# Reading a nanobody interface on a bacterial response regulator

The target is a response regulator from Lactiplantibacillus plantarum, possibly just one domain of the protein.

Target sequence: MKVFISDDQEQQRLWLNDIITAQLEALHFNYELVSVWQPTDVLAAVKDGGGPNLYFLDIVLQREINGIQLACKIRDYDPDGFIVYVTVRDDMIPDTLSAMTTPTGFISKTNMFDKAKFVPEVQRVLQVVKKTVRYVTAIC

Starting nanobody (VHH): QVQLVESGGGLVQAEGSLRLSCLVSGDVSFSGLKGWYRQAPGKQREFVARILYDGSIEYADSVRGRFTISKDNSKKTLYLQMGSLQPEDTAVYYCRLISSRDYWGQGTQVTVSS

Backbone model:
């Protein structure tokens, strides 16, 4: 499973890489961390196939498209992908639903540097992903 | 371009010590997650020790108290001091850096004889 993190702020991106990696390993995921973050680079990597993948997307990207538009484009190549929005824009939750991105979850960035508050949110989302993957594997 | 080169592995007796080094070369930031992982024959690669972006240090339970991770930012070098080595510590040890990409070294063999 490829794991993508799209956030245009390097410090936040490096921190997200660290926390998400630690939780993926604690939950025994078989994963490859893909640290490209620009919408064009993410889409280029997704076109190689190999889904379902896991995407942590900030809604606010200082680029030609935002994280919701990126999620819509990802769905063209990875219809079963797990999309998680990680953003300060909790006011945009209705927009993610209206765009039919079918997100796995939302995580607020408000306390992202406080491990005690942020780690449980990441764990909750990863447990949903793990349950879904185990169900598919058990049927096959 | 970017290379992670491990060194310091070898054959050692039980209760012995080794110091691993990982030199990071190329145009890459040395500020993300840096860590050591290991893979024993027939097993999955496992976490050993890491230094996070905020400088906090984490150890796998199996090595806590025996291994010490450290770094030298000026040399872009990561270290693993391994003490009280046991036969179950026998593995290929890999250096990892998460920066612009997820970088891995080629590994160095550590063999602990009983």

The site combines a helical face, running from target Glu10 to Glu25, with a strand and loop from Tyr31 to Val36. Numbering is sequential along each chain and follows no antibody scheme. Every edit is made in the binder, starting from the best design so far. Nothing here is measured: all structures and effects on binding come from a model.

## CDR3 beside the target's loop and helix

Ser100 in CDR3 only grazes target Ser35. What does Ser100→Asn do?

Prediction: The edit is neutral and is not kept. Asparagine also just brushes Ser35, so one small polar side chain replaces another with no new partner.

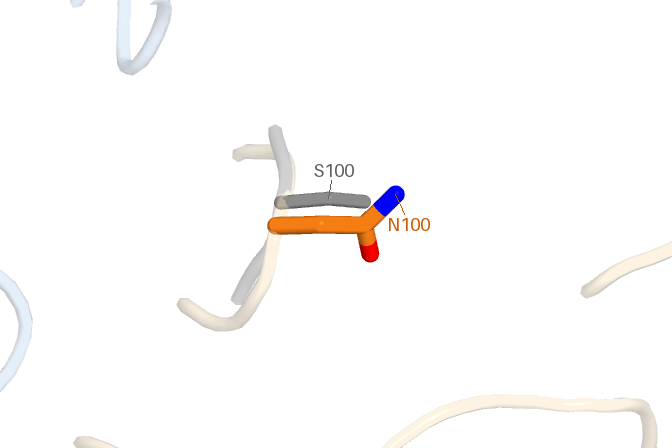
Ser100→Asn, with no target residue close enough to draw; close-ups show old side chains in gray, new ones in orange and target residues in blue. Dashes in these pictures mark polar contacts in a single prediction; a bond that most other predictions lack is treated as absent in the text.

Arg96 in CDR3 forms a salt bridge with target Glu25 and a hydrogen bond to Tyr31. What follows from Arg96→Glu?

Prediction: Predicted affinity decreases sharply, and the model finds no reliable pose. Reversing the charge probably turns attraction to Glu25 into repulsion. Arg96 stays.

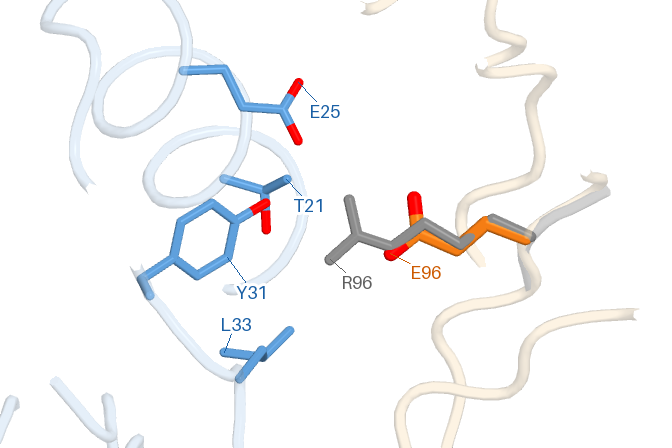
Arg96→Glu, overlaid on the earlier pose, with target Thr21, Glu25, Tyr31 and Leu33.

## CDR1 and CDR3 across the helical face

The binder's Leu33, in CDR1, rests on target Asp18 and Thr21, with a backbone hydrogen bond to Asp18. Arg101 in CDR3 hardly reaches target Ser35. How does a mutant with Leu33→Gln and Arg101→Tyr fare?

Prediction: The pair is beneficial, and this becomes the best design so far. Gln33 hydrogen-bonds to Asp18 and Thr21, while Tyr101 lies against target Val34 and Val36. Binder Ser100 and Asp102 gain backbone hydrogen bonds with target Ser35 and Leu33, although binder Asp54 loses its packing on target Trp15. An amide suits the polar helix patch and a ring suits the valines, but this mutant cannot divide the credit.

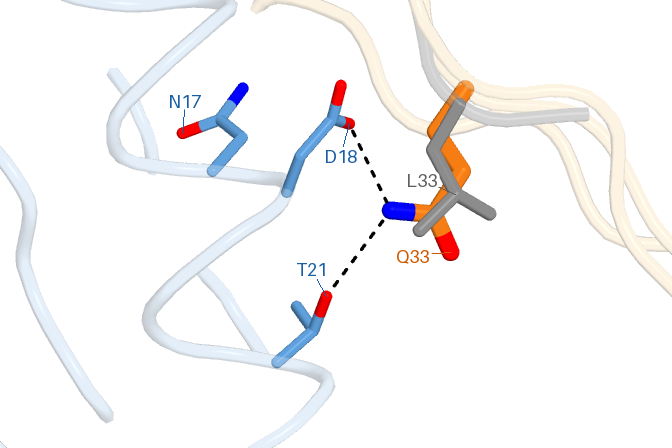
Leu33→Gln, with target Asn17, Asp18 and Thr21.

Gly32 in CDR1 makes only glancing contact with target Leu14. What happens with Gly32→Lys?

Prediction: Predicted affinity decreases, so glycine stays. Lysine gains a salt bridge with target Glu10 and packs against Leu14, but it also approaches the positive target Arg13, and binder Tyr53 loses contact with target Gln11. Repulsion and disturbed packing may outweigh the new bridge.

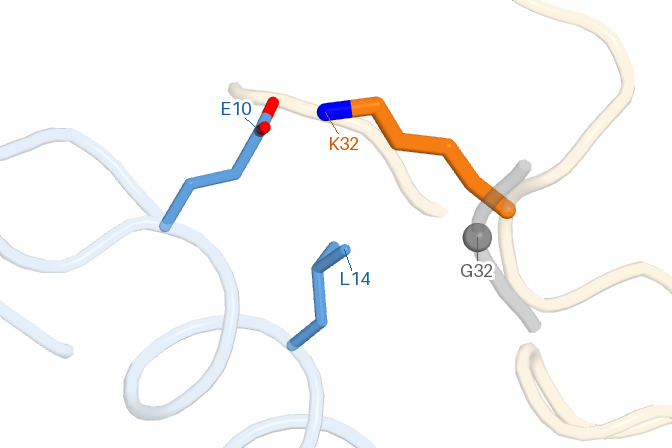
Gly32→Lys, with target Glu10 and Leu14.

Ser99 in CDR3 skims target Asn17 and Ser35. What comes of Ser99→Tyr?

Prediction: The edit is beneficial and is carried forward. Tyrosine packs against target Glu10 and Leu14 and hydrogen-bonds to Glu10, while its backbone bonds to Asn17. The ring probably covers helix surface that serine is too short to reach.

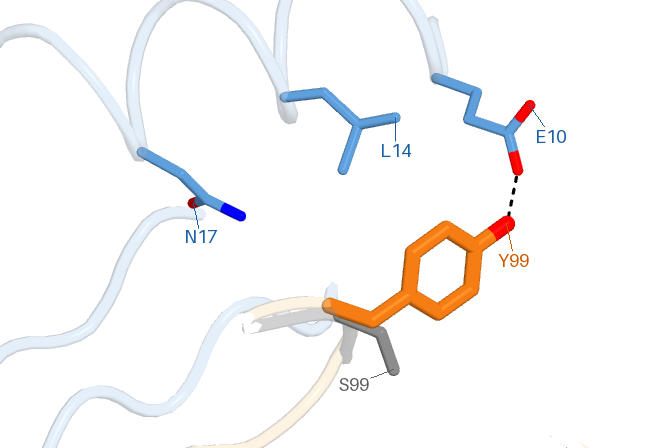
Ser99→Tyr, with target Glu10, Leu14 and Asn17.

Binder Ser100 now shares a backbone hydrogen bond with target Ser35. What is the effect of Ser100→Lys?

Prediction: Predicted affinity is essentially unchanged, and serine stays. Lysine preserves the bond and adds contact with target Trp37, which apparently contributes little.

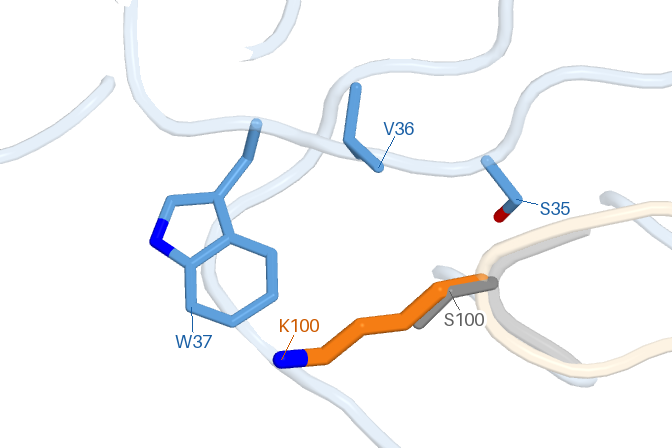
Ser100→Lys, with target Ser35, Val36 and Trp37.

## CDR2 against the helix

Leu52 in CDR2 leans on target Asp18. How does Leu52→Asn compare?

Prediction: This mutant is neutral and is set aside. Asparagine still packs on Asp18. Binder Asp54 gains contact with target Trp15 and a backbone hydrogen bond to Asp18, but brings the two negative charges close together. These effects may cancel.

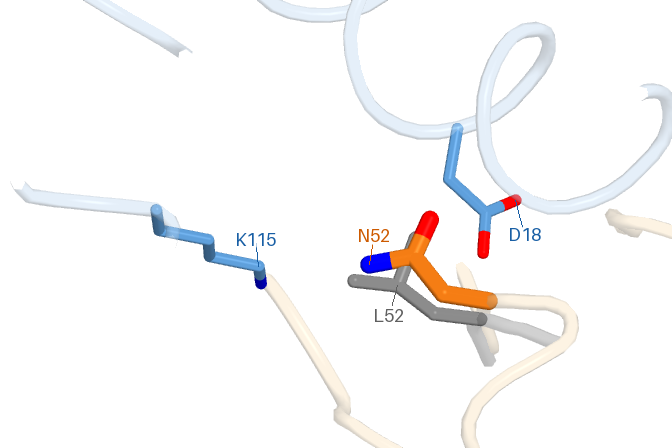
Leu52→Asn, with target Asp18 and Lys115.

Tyr53 in CDR2 covers target Gln11 and Leu14, and its backbone bonds to Asp18. What does Tyr53→Phe change?

Prediction: Predicted affinity holds steady, and tyrosine is retained. Phenylalanine makes the same contacts, suggesting that the hydroxyl adds little to the ring and backbone.

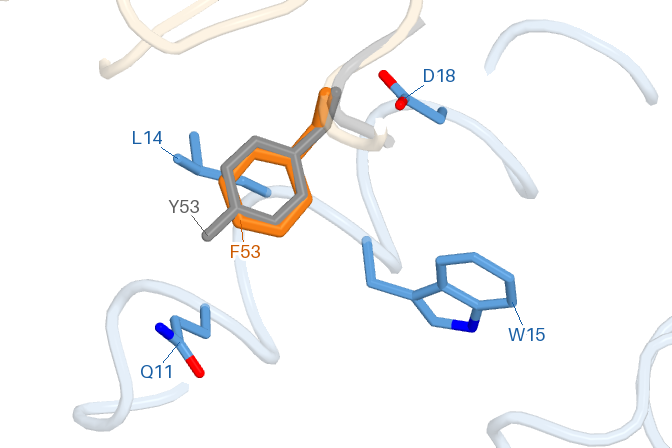
Tyr53→Phe, with target Gln11, Leu14, Trp15 and Asp18.

## The strand edge and the neighbouring helix

In CDR3, Tyr101 lies on target Val34 and Val36, and Asp102 hydrogen-bonds to the backbone of target Leu33. What happens with Tyr101→Glu and Asp102→Tyr together?

Prediction: The pair is strongly deleterious and is dropped, with no dependable pose to inspect. It puts a charge beside the valines and removes a side chain that bonds to the strand. Either change could be responsible.

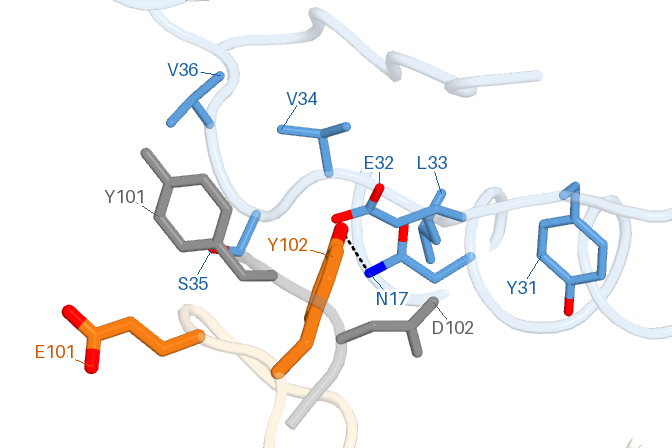
Tyr101→Glu and Asp102→Tyr, with target Asn17 and the stretch from Tyr31 to Val36.

With binder Tyr101 still on the two target valines, what does Tyr101→Arg, a return to the starting residue, do?

Prediction: The edit is neutral, and tyrosine stays. Arginine leaves the valines and only brushes target Leu33. Binder Tyr53 and Asp54 gain packing on target Trp15, while binder Tyr37, Leu52 and Asp102 each lose an interaction. Valine packing thus seems dispensable. This hints that Gln33 mattered in the earlier paired gain, although the background now includes Tyr99.

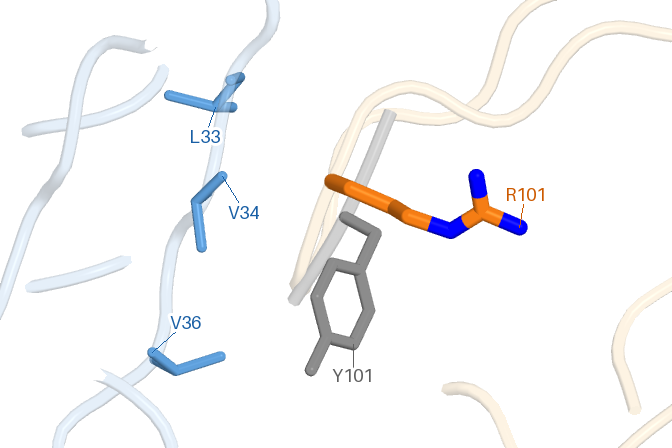
Tyr101→Arg, with target Leu33, Val34 and Val36.

Asp54 in CDR2 grazes target Trp15, and Ile98 in CDR3 packs against target Asn17 and Thr21. How do Asp54→Asn and Ile98→Glu fare together?

Prediction: Predicted affinity falls steeply, the pose becomes uncertain, and neither edit is kept. Burying glutamate against an acidic helix is a plausible cause, but neither edit is tested alone.

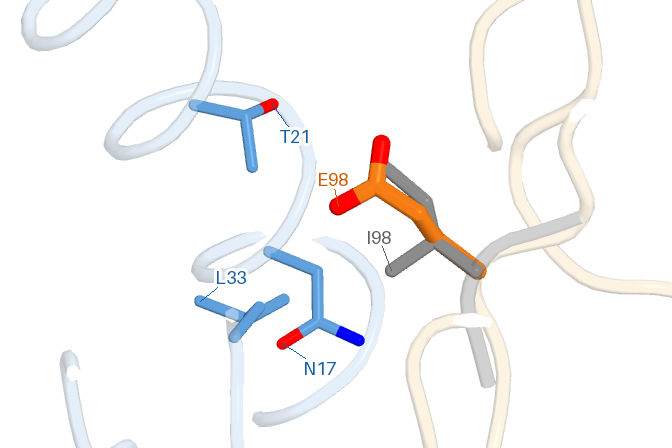
Ile98→Glu, overlaid on the earlier pose, with target Asn17, Thr21 and Leu33.

Binder Tyr101 remains against target Val34 and Val36. What about Tyr101→Glu by itself?

Prediction: The edit is strongly deleterious, so tyrosine stays. Glutamate leaves the valines and scarcely meets target Leu33. Arginine does the same without a penalty, so negative charge is the likelier problem, perhaps because target Glu32 and binder Asp102 are nearby. This edit could suffice to explain the earlier loss alongside Asp102→Tyr.

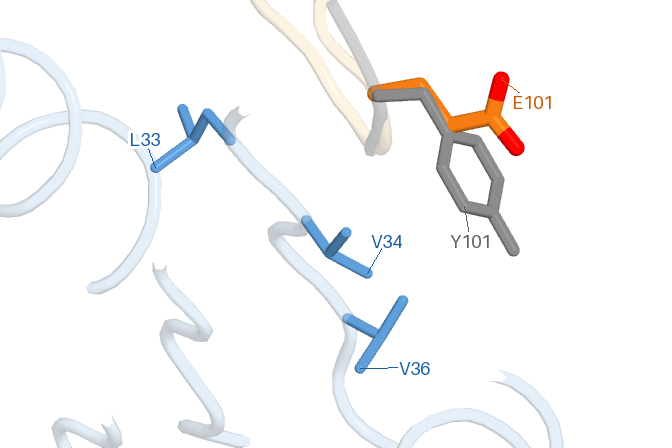
Tyr101→Glu, with target Leu33, Val34 and Val36.

## The helix from Glu10 to Glu25 and the loop beside it

Gln33 in CDR1 hydrogen-bonds to target Asp18 and Thr21. What follows from Gln33→Arg?

Prediction: Predicted affinity decreases greatly, and glutamine stays. Arginine keeps a bond to Thr21, loses the one to Asp18 and forms a salt bridge with target Glu25, while binder Ile98 gains contact with target Leu33. These contacts do not readily explain so large a loss. Binder Arg50 and Arg96 already pair with Glu25, so another arginine may concentrate too much positive charge there.

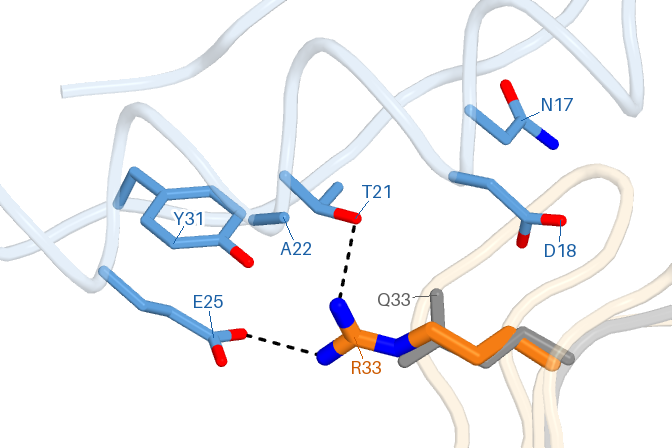
Gln33→Arg, with target Asn17, Asp18, Thr21, Ala22, Glu25 and Tyr31.

Binder Gln33 bonds to target Asp18 and Thr21, while binder Asp54 sits lightly by target Trp15. What if Gln33→Arg is combined with Asp54→Arg?

Prediction: This mutant is strongly deleterious, yields no trustworthy pose and is discarded. Arg33 alone carries a large predicted penalty, so we learn only that Arg54 does not rescue it.

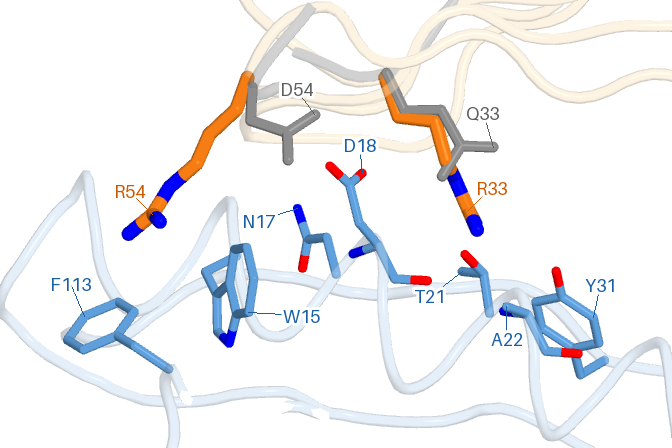
Gln33→Arg and Asp54→Arg, overlaid on the earlier pose, with target residues including Trp15, Asp18, Thr21 and Phe113.

Arg50 in CDR2 forms a salt bridge with target Glu25, and binder Ser100 bonds through its backbone to target Ser35. What do Arg50→Gly and Ser100→Leu do together?

Prediction: Predicted affinity drops sharply, the model cannot place the binder with confidence, and both edits are dropped. Position 100 accepts asparagine and lysine, which casts suspicion on the space and flexibility introduced by Gly50. A contribution from leucine cannot be excluded.

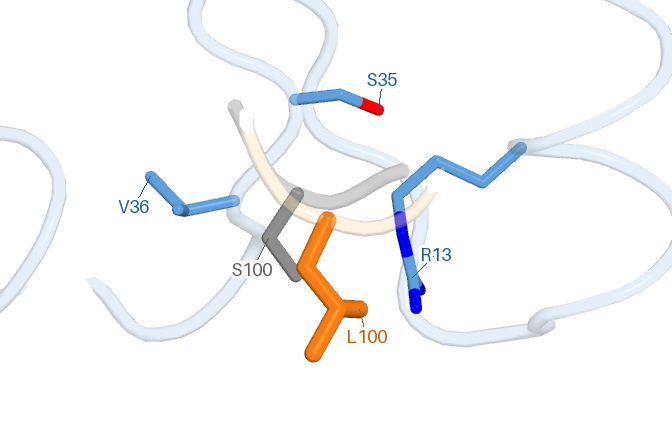
Ser100→Leu, overlaid on the earlier pose, with target Arg13, Ser35 and Val36.

Binder Tyr99 packs on target Glu10 and Leu14, with hydrogen bonds to Glu10 and, through its backbone, Asn17. How does Tyr99→Phe compare?

Prediction: The edit is neutral, and tyrosine is retained. Phenylalanine loses the Glu10 hydrogen bond but keeps the packing and backbone bond, and binder Arg96 gains packing on target Tyr31. The ring therefore seems to supply most of the advantage over serine.

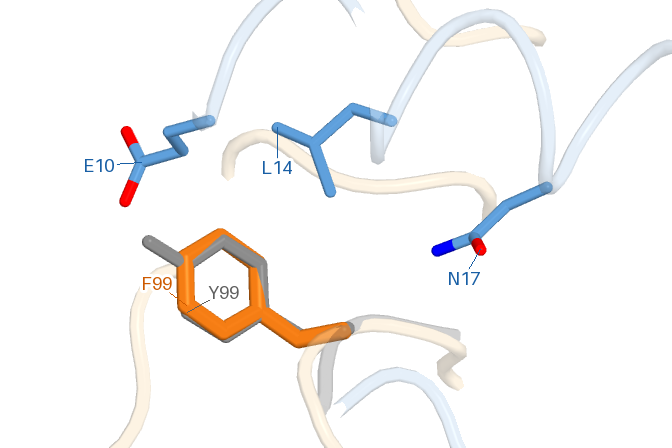
Tyr99→Phe, with target Glu10, Leu14 and Asn17.

Binder Gln33 bonds to target Asp18 and Thr21, and binder Arg50 pairs with target Glu25. What comes of Gln33→Tyr with Arg50→Trp?

Prediction: Predicted affinity stays about level, and the pair is not adopted. Tyr33 packs on Thr21, and Trp50 on target Ala22 and Glu25. Binder Asp54 gains contact with target Trp15 and a backbone bond to Asp18, at the price of nearby like charges. Aromatic packing may compensate for the lost polar interactions, so neither Gln33's hydrogen bonds nor Arg50's salt bridge appears irreplaceable.

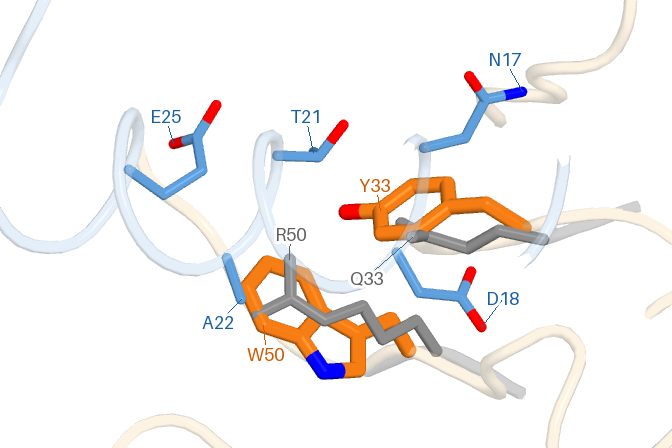
Gln33→Tyr and Arg50→Trp, with target Asn17, Asp18, Thr21, Ala22 and Glu25.

Binder Ser100 has a backbone hydrogen bond with target Ser35. What does Ser100→Asn do in this background?

Prediction: Predicted affinity increases, and the edit is kept. Asparagine makes the same backbone bond, so the contacts do not explain the gain. The edit is neutral in the starting design, where that bond is absent; perhaps asparagine suits the shape CDR3 now takes against the target.

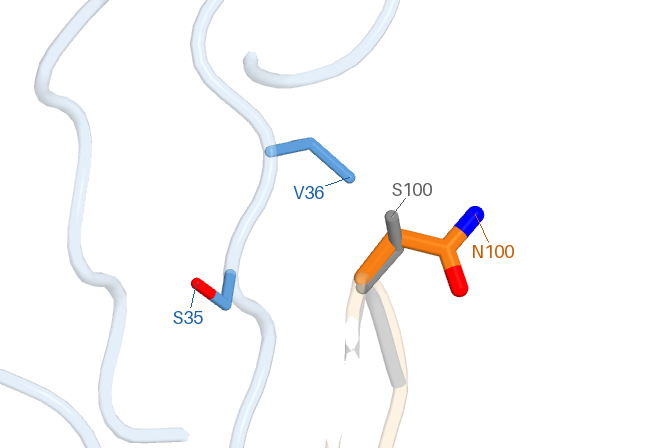
Ser100→Asn, with target Ser35 and Val36.

## What this target wants from a binder

The best design overall carries Leu33→Gln, Ser99→Tyr, Ser100→Asn and Arg101→Tyr. Its predicted affinity is far higher than the starting design's, and its interface is modelled with confidence.

Final sequence: QVQLVESGGGLVQAEGSLRLSCLVSGDVSFSGQKGWYRQAPGKQREFVARILYDGSIEYADSVRGRFTISKDNSKKTLYLQMGSLQPEDTAVYYCRLIYNYDYWGQGTQVTVSS

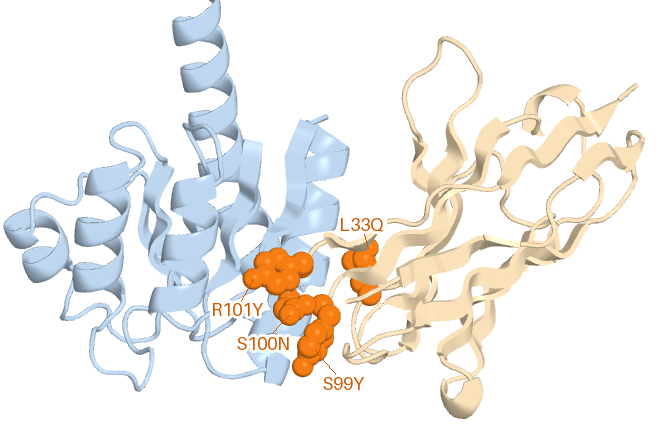
The whole final complex, with the target in pale blue, the binder in pale orange and side chains that differ from the start as orange spheres.

At target Glu25, the predictions favor binder Arg96, supported by framework Tyr37 and a large residue at position 50: arginine, or tryptophan when paired with Tyr33. Facing target Asp18 and Thr21, they favor an uncharged residue at binder position 33, with glutamine supplying hydrogen bonds. Aromatic rings at binder positions 53 and 99 cover the helix around target Leu14, and their hydroxyls appear optional. Binder Ile98 rests on target Asn17.

Along the target's strand and loop, the predictions favor backbone pairing through binder Asn100 and Asp102, with tyrosine or arginine between them.

They disfavor glutamate at binder positions 96 and 101, arginine at 33 and lysine at 32. Glu98 and Gly50 are also suspect, though each appears only alongside another edit. On this acidic surface, a new salt bridge does not guarantee higher predicted affinity: the neighbouring charges and packing have to suit it too.